A tyrosine on one of the target's helices sat in the middle of this site, flanked by lysines, arginines and glutamates. The target was a DUF4258 domain-containing protein from Candidatus Hakubella thermalkaliphila, and the binder was an antibody Fv. All structures and changes in binding were predicted by computation, and none was confirmed by measurement.

Target: MEEKVEFTKYVQLQMQEREINHEAVLDTLKSPGQILSGKKERKIAQKKLDRGGQKGLLRVIFEEGACAKVVITVYWTSKIEKYWR

Starting binder: VH: EVQLQESGPSLVKPSQTLSLTCSVTGDDISDDDWSWIRKFPGNKLEYMGYIDIFGKITYHPSLKSRISITRDTSKNQHYLQLSSVTTEDTATYYCANDFDDYWGEGTLVTVSA VL: DIVLTQSPATLSVTPGDSVSLSCRASQSVDFELHWYQQKSHESPRLLIKYARLRASGIPSRFSGSGSGTDFTLSINSVETEDFGMYFCQQLWSLPLTFGGGTKLEIK

Binder residues carry the label VH or VL and are numbered sequentially along each chain; unlabelled residues, such as that tyrosine, Y10, belong to the target. Each step modified the parent, the best design so far.

## Step 1

VH F99L came with VL E32P/L53G. VH F99 had packed against Y10 and I72, VL E32 had touched T8 and hydrogen-bonded to the K9 backbone, and VL L53 had grazed E63, G65 and V70. Put simply, the variant was predicted to stick about as tightly as the parent, which stayed. The leucine's packing was faint and the hydrogen bond vanished, but new contacts from VL F31 and VL W92 may have compensated.

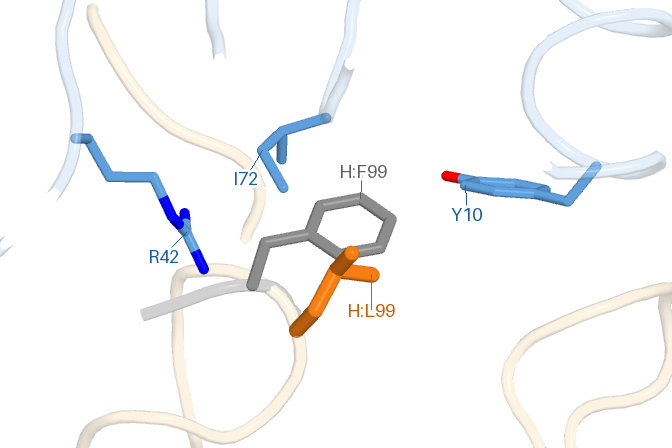
VH F99L near Y10, R42 and I72, with the old side chain gray, the new one orange and target residues blue. Throughout, dashed lines are the polar contacts of just the one model drawn; a bond that most other predictions lack is treated as absent in the text.

## Step 2

VH D31F came with VL Y50K. VH D31 had formed a salt bridge with K82 and a hydrogen bond with Y83, while VL Y50 had rested on T8, V70 and I72. Predicted engagement of the target waned sharply, and the parent stayed. No reliable pose emerged. Removing a charge partner and placing lysine on a largely nonpolar patch could each have hurt.

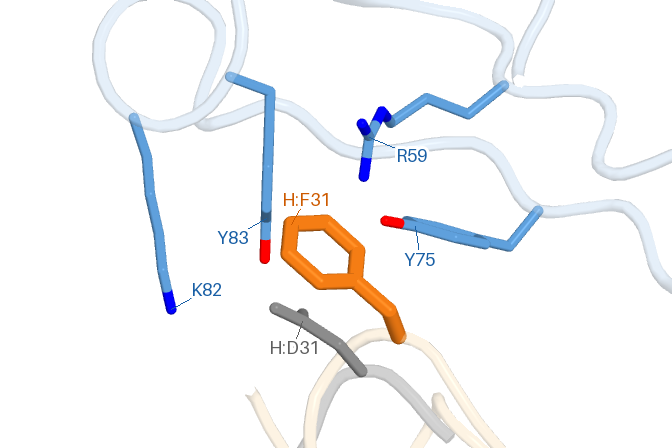
VH D31F near Y75, K82 and Y83.

## Step 3

VH D27P/F99Y came with VL F31I. VH D27 had paired with K39, VH F99 had touched Y10 and I72, and VL F31 had covered E6 and T8. In predicted binding, this was a step backward, and it was dropped. The proline lost the salt bridge, the tyrosine kept only Y10, and the isoleucine made no steady contact. Any of these losses might have been responsible.

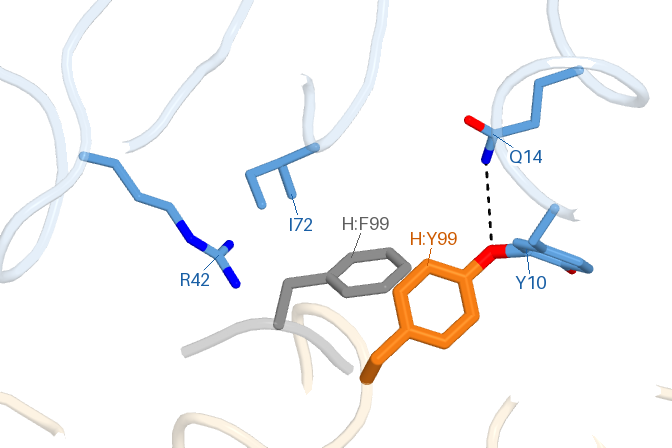
VH F99Y near Y10, Q14, R42 and I72.

## Step 4

VH D98V replaced an aspartate in the third VH loop that had no steady target contact. In this variant, the modelled interaction was roughly preserved, and the parent stayed. The valine did not reach the target either, probably explaining the lack of effect.

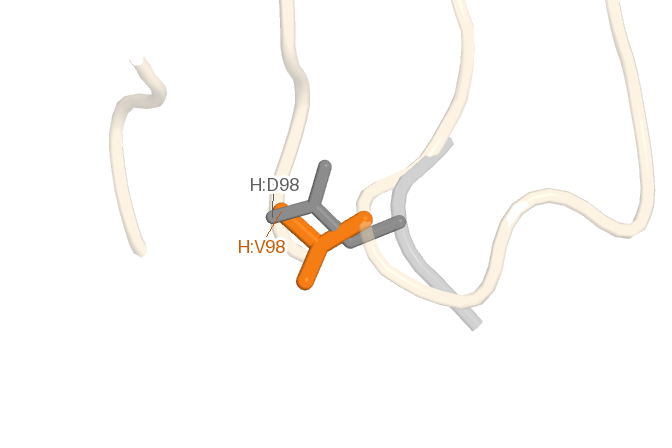
VH D98V, with no target residue close enough to draw.

## Step 5

VH D27L/D100E/D101R replaced aspartates that had paired with K39, R42 and K40, respectively. Set against the parent, the variant had inferior predicted binding and was discarded. All three salt bridges disappeared, and VH R101 lay near the like-charged R42, suggesting a poorer match to this basic strand.

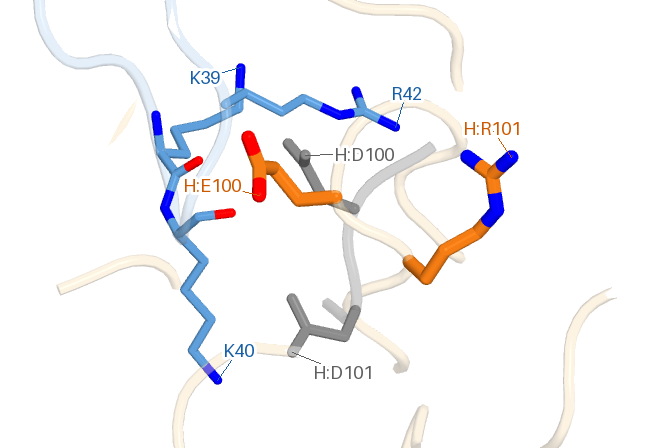
VH D100E/D101R near K39, K40 and R42.

## Step 6

VH D31L/K56S removed the aspartate's bonds to K82 and Y83 and the lysine's salt bridge with E17. The model said this greatly weakened the interface, so the parent stayed. Again there was no trustworthy pose. The loss of VH D31, shared with step 2, was a likely cause, though neither step isolated it.

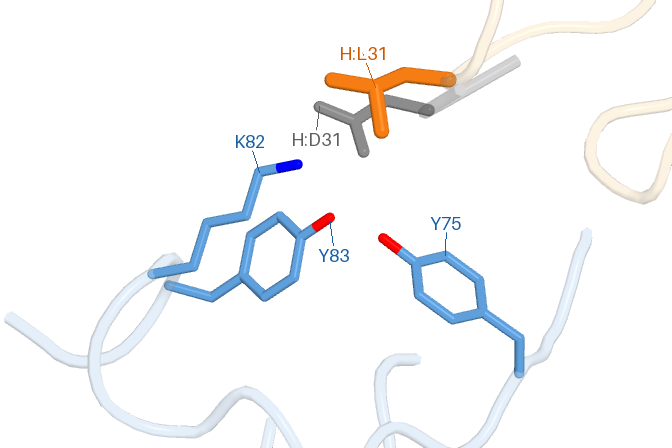
VH D31L near Y75, K82 and Y83.

## Step 7

VH I53M came with VL W92Y/L96W. VH I53 had lain against R18 and Y75, VL W92 against K9, and VL L96 had made no steady contact. Put simply, the variant was predicted to stick more tightly, and it became the parent. The methionine kept Y75, the tyrosine kept K9, and VL W96 reached Y10. That added aromatic packing plausibly helped, although the three substitutions were not separated.

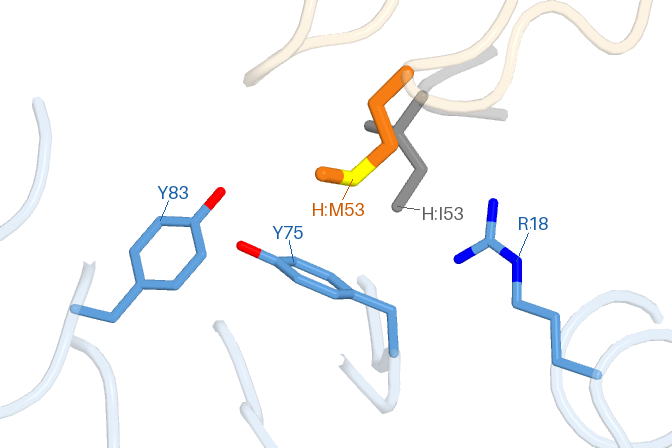
VH I53M near R18, Y75 and Y83.

## Step 8

VH F54T removed a ring that had packed against R18 and Y75. Predicted engagement waned, and the phenylalanine was retained. Threonine only brushed R18 and lost Y75, so this spot apparently needed a broader side chain to cover the arginine and the tyrosine ring.

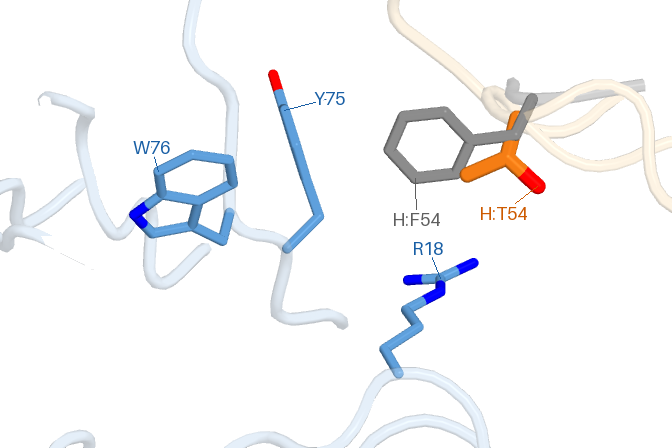
VH F54T near R18, Y75 and W76.

## Step 9

VH T58R came with VL Y50F. The threonine had made no steady contact, and the tyrosine had covered T8, V70 and I72. In predicted binding, the pair improved on the parent and was carried forward. VH R58 packed against L13 and formed a salt bridge with E17, while VL F50 held the same patch without a hydroxyl. Either the new charge pair or the less polar ring could have helped.

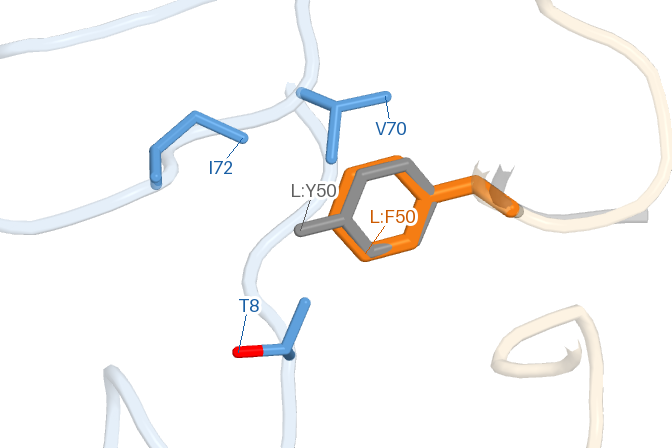
VL Y50F near T8, V70 and I72.

## Step 10

VH R58L came with VL E32A/A55S. VH R58 had engaged L13 and E17, VL E32 had held T8 and the K9 backbone, and VL A55 had skimmed E41. The modelled interaction was weakened, and the parent stayed. The leucine lost both partners, the alanine hardly reached T8, and the serine changed little. Since step 1 had tolerated losing VL E32, the arginine may have mattered more.

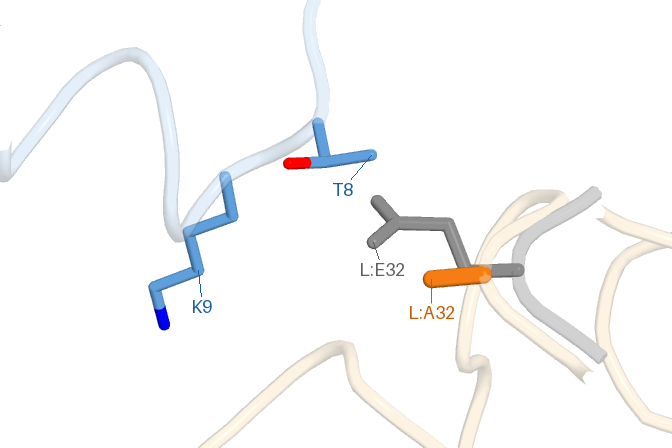
VL E32A near T8 and K9.

## Step 11

VH D52I/F99A replaced an aspartate paired with R18, though close to the like-charged E17, and the ring on Y10 and I72. Set against the parent, the variant was far inferior in predicted binding and was dropped. The isoleucine touched Y10, but the alanine lost the ring's packing, and VH D28 and VH D31 released K82. Such distant losses suggested that the whole fit had shifted.

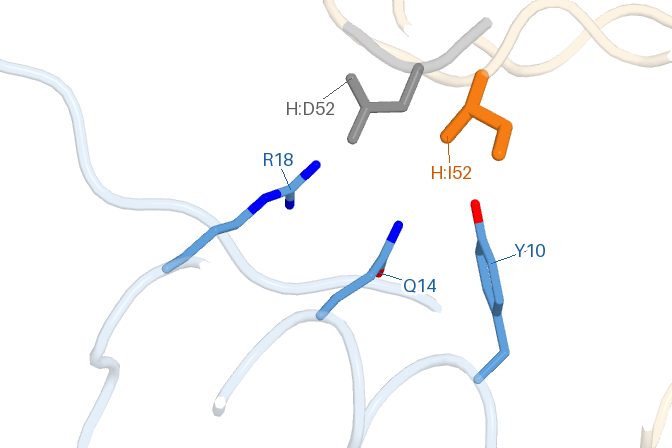
VH D52I near Y10, Q14 and R18.

## Step 12

VH D100K came with VL A55S. In this parent, VH D100 had formed salt bridges with K39 and R42 and a backbone hydrogen bond with K40; VL A55 had grazed E41. The model left the interface about as strong, and the parent stayed. The serine still grazed E41 and the lysine made no steady contact, but VH D101 switched from K40 to R42, perhaps covering the loss.

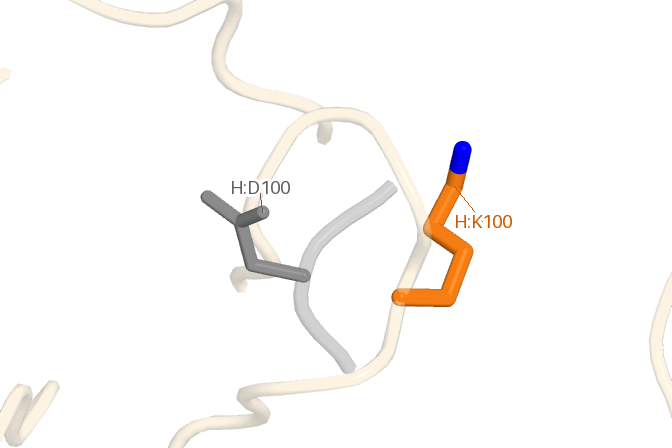
VH D100K, with the old binder laid onto the new pose and no target residue close enough to draw.

## Step 13

VH D98V was tried again, the aspartate still lacking steady contact. Put simply, it was now predicted to make the binder stick more tightly, and it was adopted. The valine packed against Y10 and VH F99 gained R42 and T73, although VH D100 and VH D101 each lost a salt bridge. Substitutions adopted since step 4, perhaps VL W96 on the same tyrosine, may have made this packing possible.

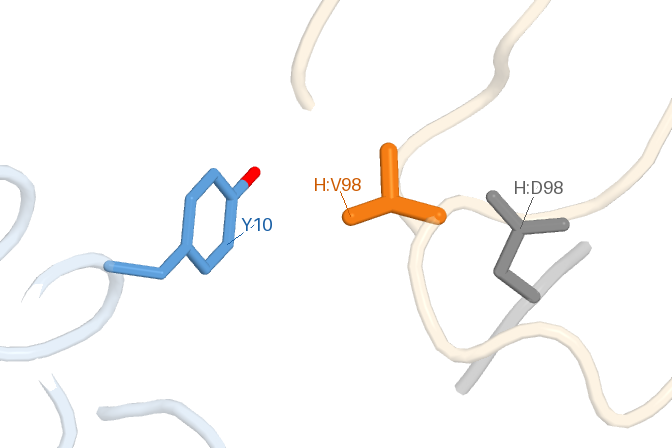
VH D98V beside Y10.

## Step 14

VH K56S shortened a lysine that by now touched E17 without a salt bridge. Predicted engagement persisted essentially unchanged, and the parent stayed. Serine scarcely reached E17, so that contact seemed dispensable here, adding to the suspicion that VH D31L had driven the loss in step 6.

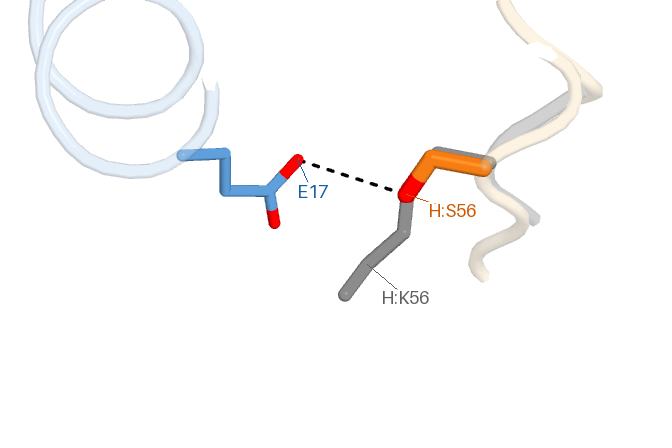
VH K56S beside E17.

## Step 15

VL A55Y/L91H/Y92T changed residues that had, in order, skimmed E41, skimmed K9 and packed against K9. In predicted binding, this was neither a gain nor a loss, and it was not kept. VL Y55 covered K40 and E41, while the other two kept similar contacts with K9. The added packing may have been offset when VL K49 lost a salt bridge with E41.

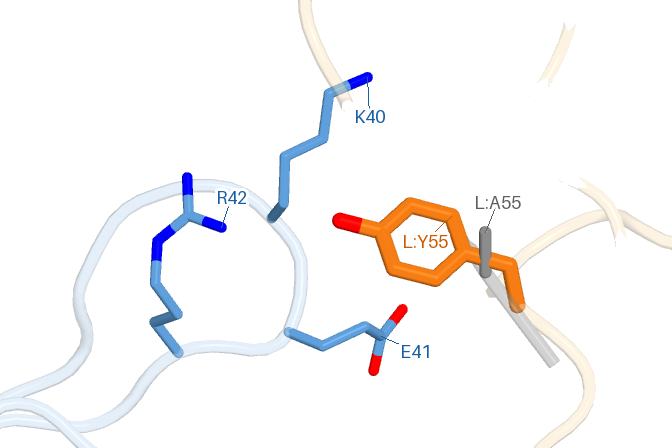
VL A55Y near K40, E41 and R42.

## Step 16

VH D100G came with VL L91M/L94F. The aspartate no longer had a steady partner, and the leucines had only brushed K9 and L13, respectively. The modelled interaction was strengthened, and this variant became the parent. None of the new residues made substantial contact, so direct contacts did not explain the gain. The loops may have settled differently, since VH D33 now packed against Y10 and VL F31 against V70.

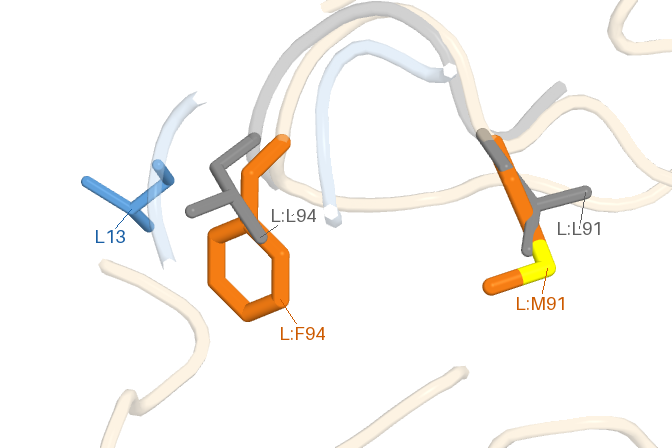
VL L91M/L94F near L13.

## Step 17

VH D27F came with VL E32Y. VH D27 had paired with K39, and VL E32 had held T8 and the K9 backbone. Set against the parent, the variant showed far inferior predicted binding and was discarded. Both rings packed against the same partners, but the salt bridge and hydrogen bond were gone. Packing apparently could not replace these polar bonds, or the rings were too bulky.

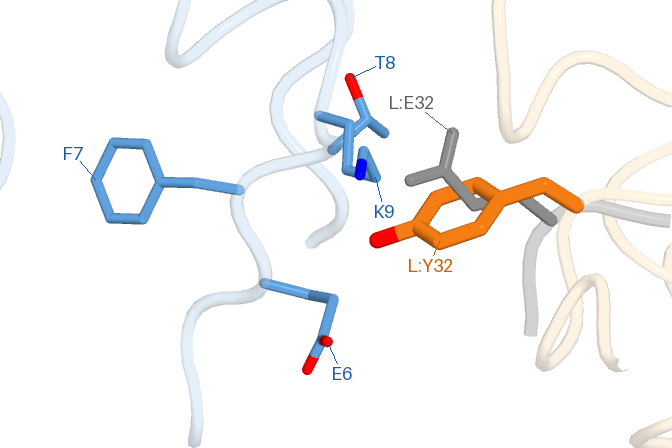
VL E32Y near E6, F7, T8 and K9.

## What the target wanted

The best design came from step 16 and carried VH I53M/T58R/D98V/D100G and VL Y50F/L91M/W92Y/L94F/L96W. It was predicted to bind far better than the starting binder, with a confidently modelled interface.

Final binder: VH: EVQLQESGPSLVKPSQTLSLTCSVTGDDISDDDWSWIRKFPGNKLEYMGYIDMFGKIRYHPSLKSRISITRDTSKNQHYLQLSSVTTEDTATYYCANVFGDYWGEGTLVTVSA VL: DIVLTQSPATLSVTPGDSVSLSCRASQSVDFELHWYQQKSHESPRLLIKFARLRASGIPSRFSGSGSGTDFTLSINSVETEDFGMYFCQQMYSFPWTFGGGTKLEIK

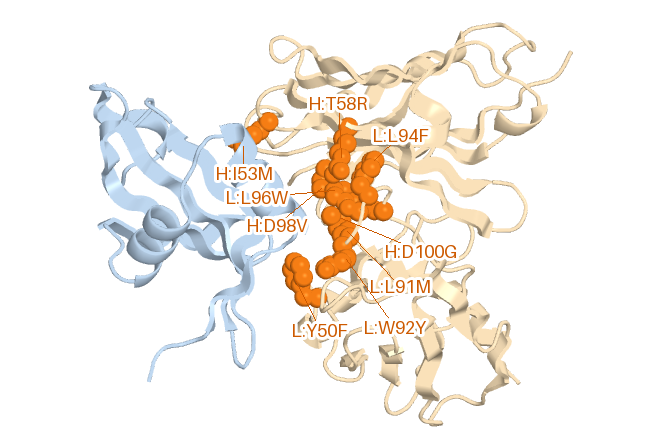
The final complex, with the target pale blue, the binder pale orange and side chains that differ from the start as orange spheres.

The predictions favored a nonpolar center, with VH Y50, VH V98, VH F99 and VL W96 packed around Y10. They also favored aromatic rings at VH 54, over R18 and Y75, and at VL 50, over T8, V70 and I72. Around this center they favored acids facing the target's basic residues: VH D27 for K39, VH D28 and VH D31 for K82, VH D52 for R18, and VH D101 for K40 or R42. VH 56 and VH 100 tolerated change, and VH R58, though part of a gain, had no steady contact in the final model.

The clearest thing to avoid was shrinking VH F54, a substitution tested alone. Every variant that replaced VH D27, VH D31 or VH D52 with a nonpolar residue was also predicted to bind worse, as were those placing a positive charge at VH 101 or VL 50, though each carried other substitutions too.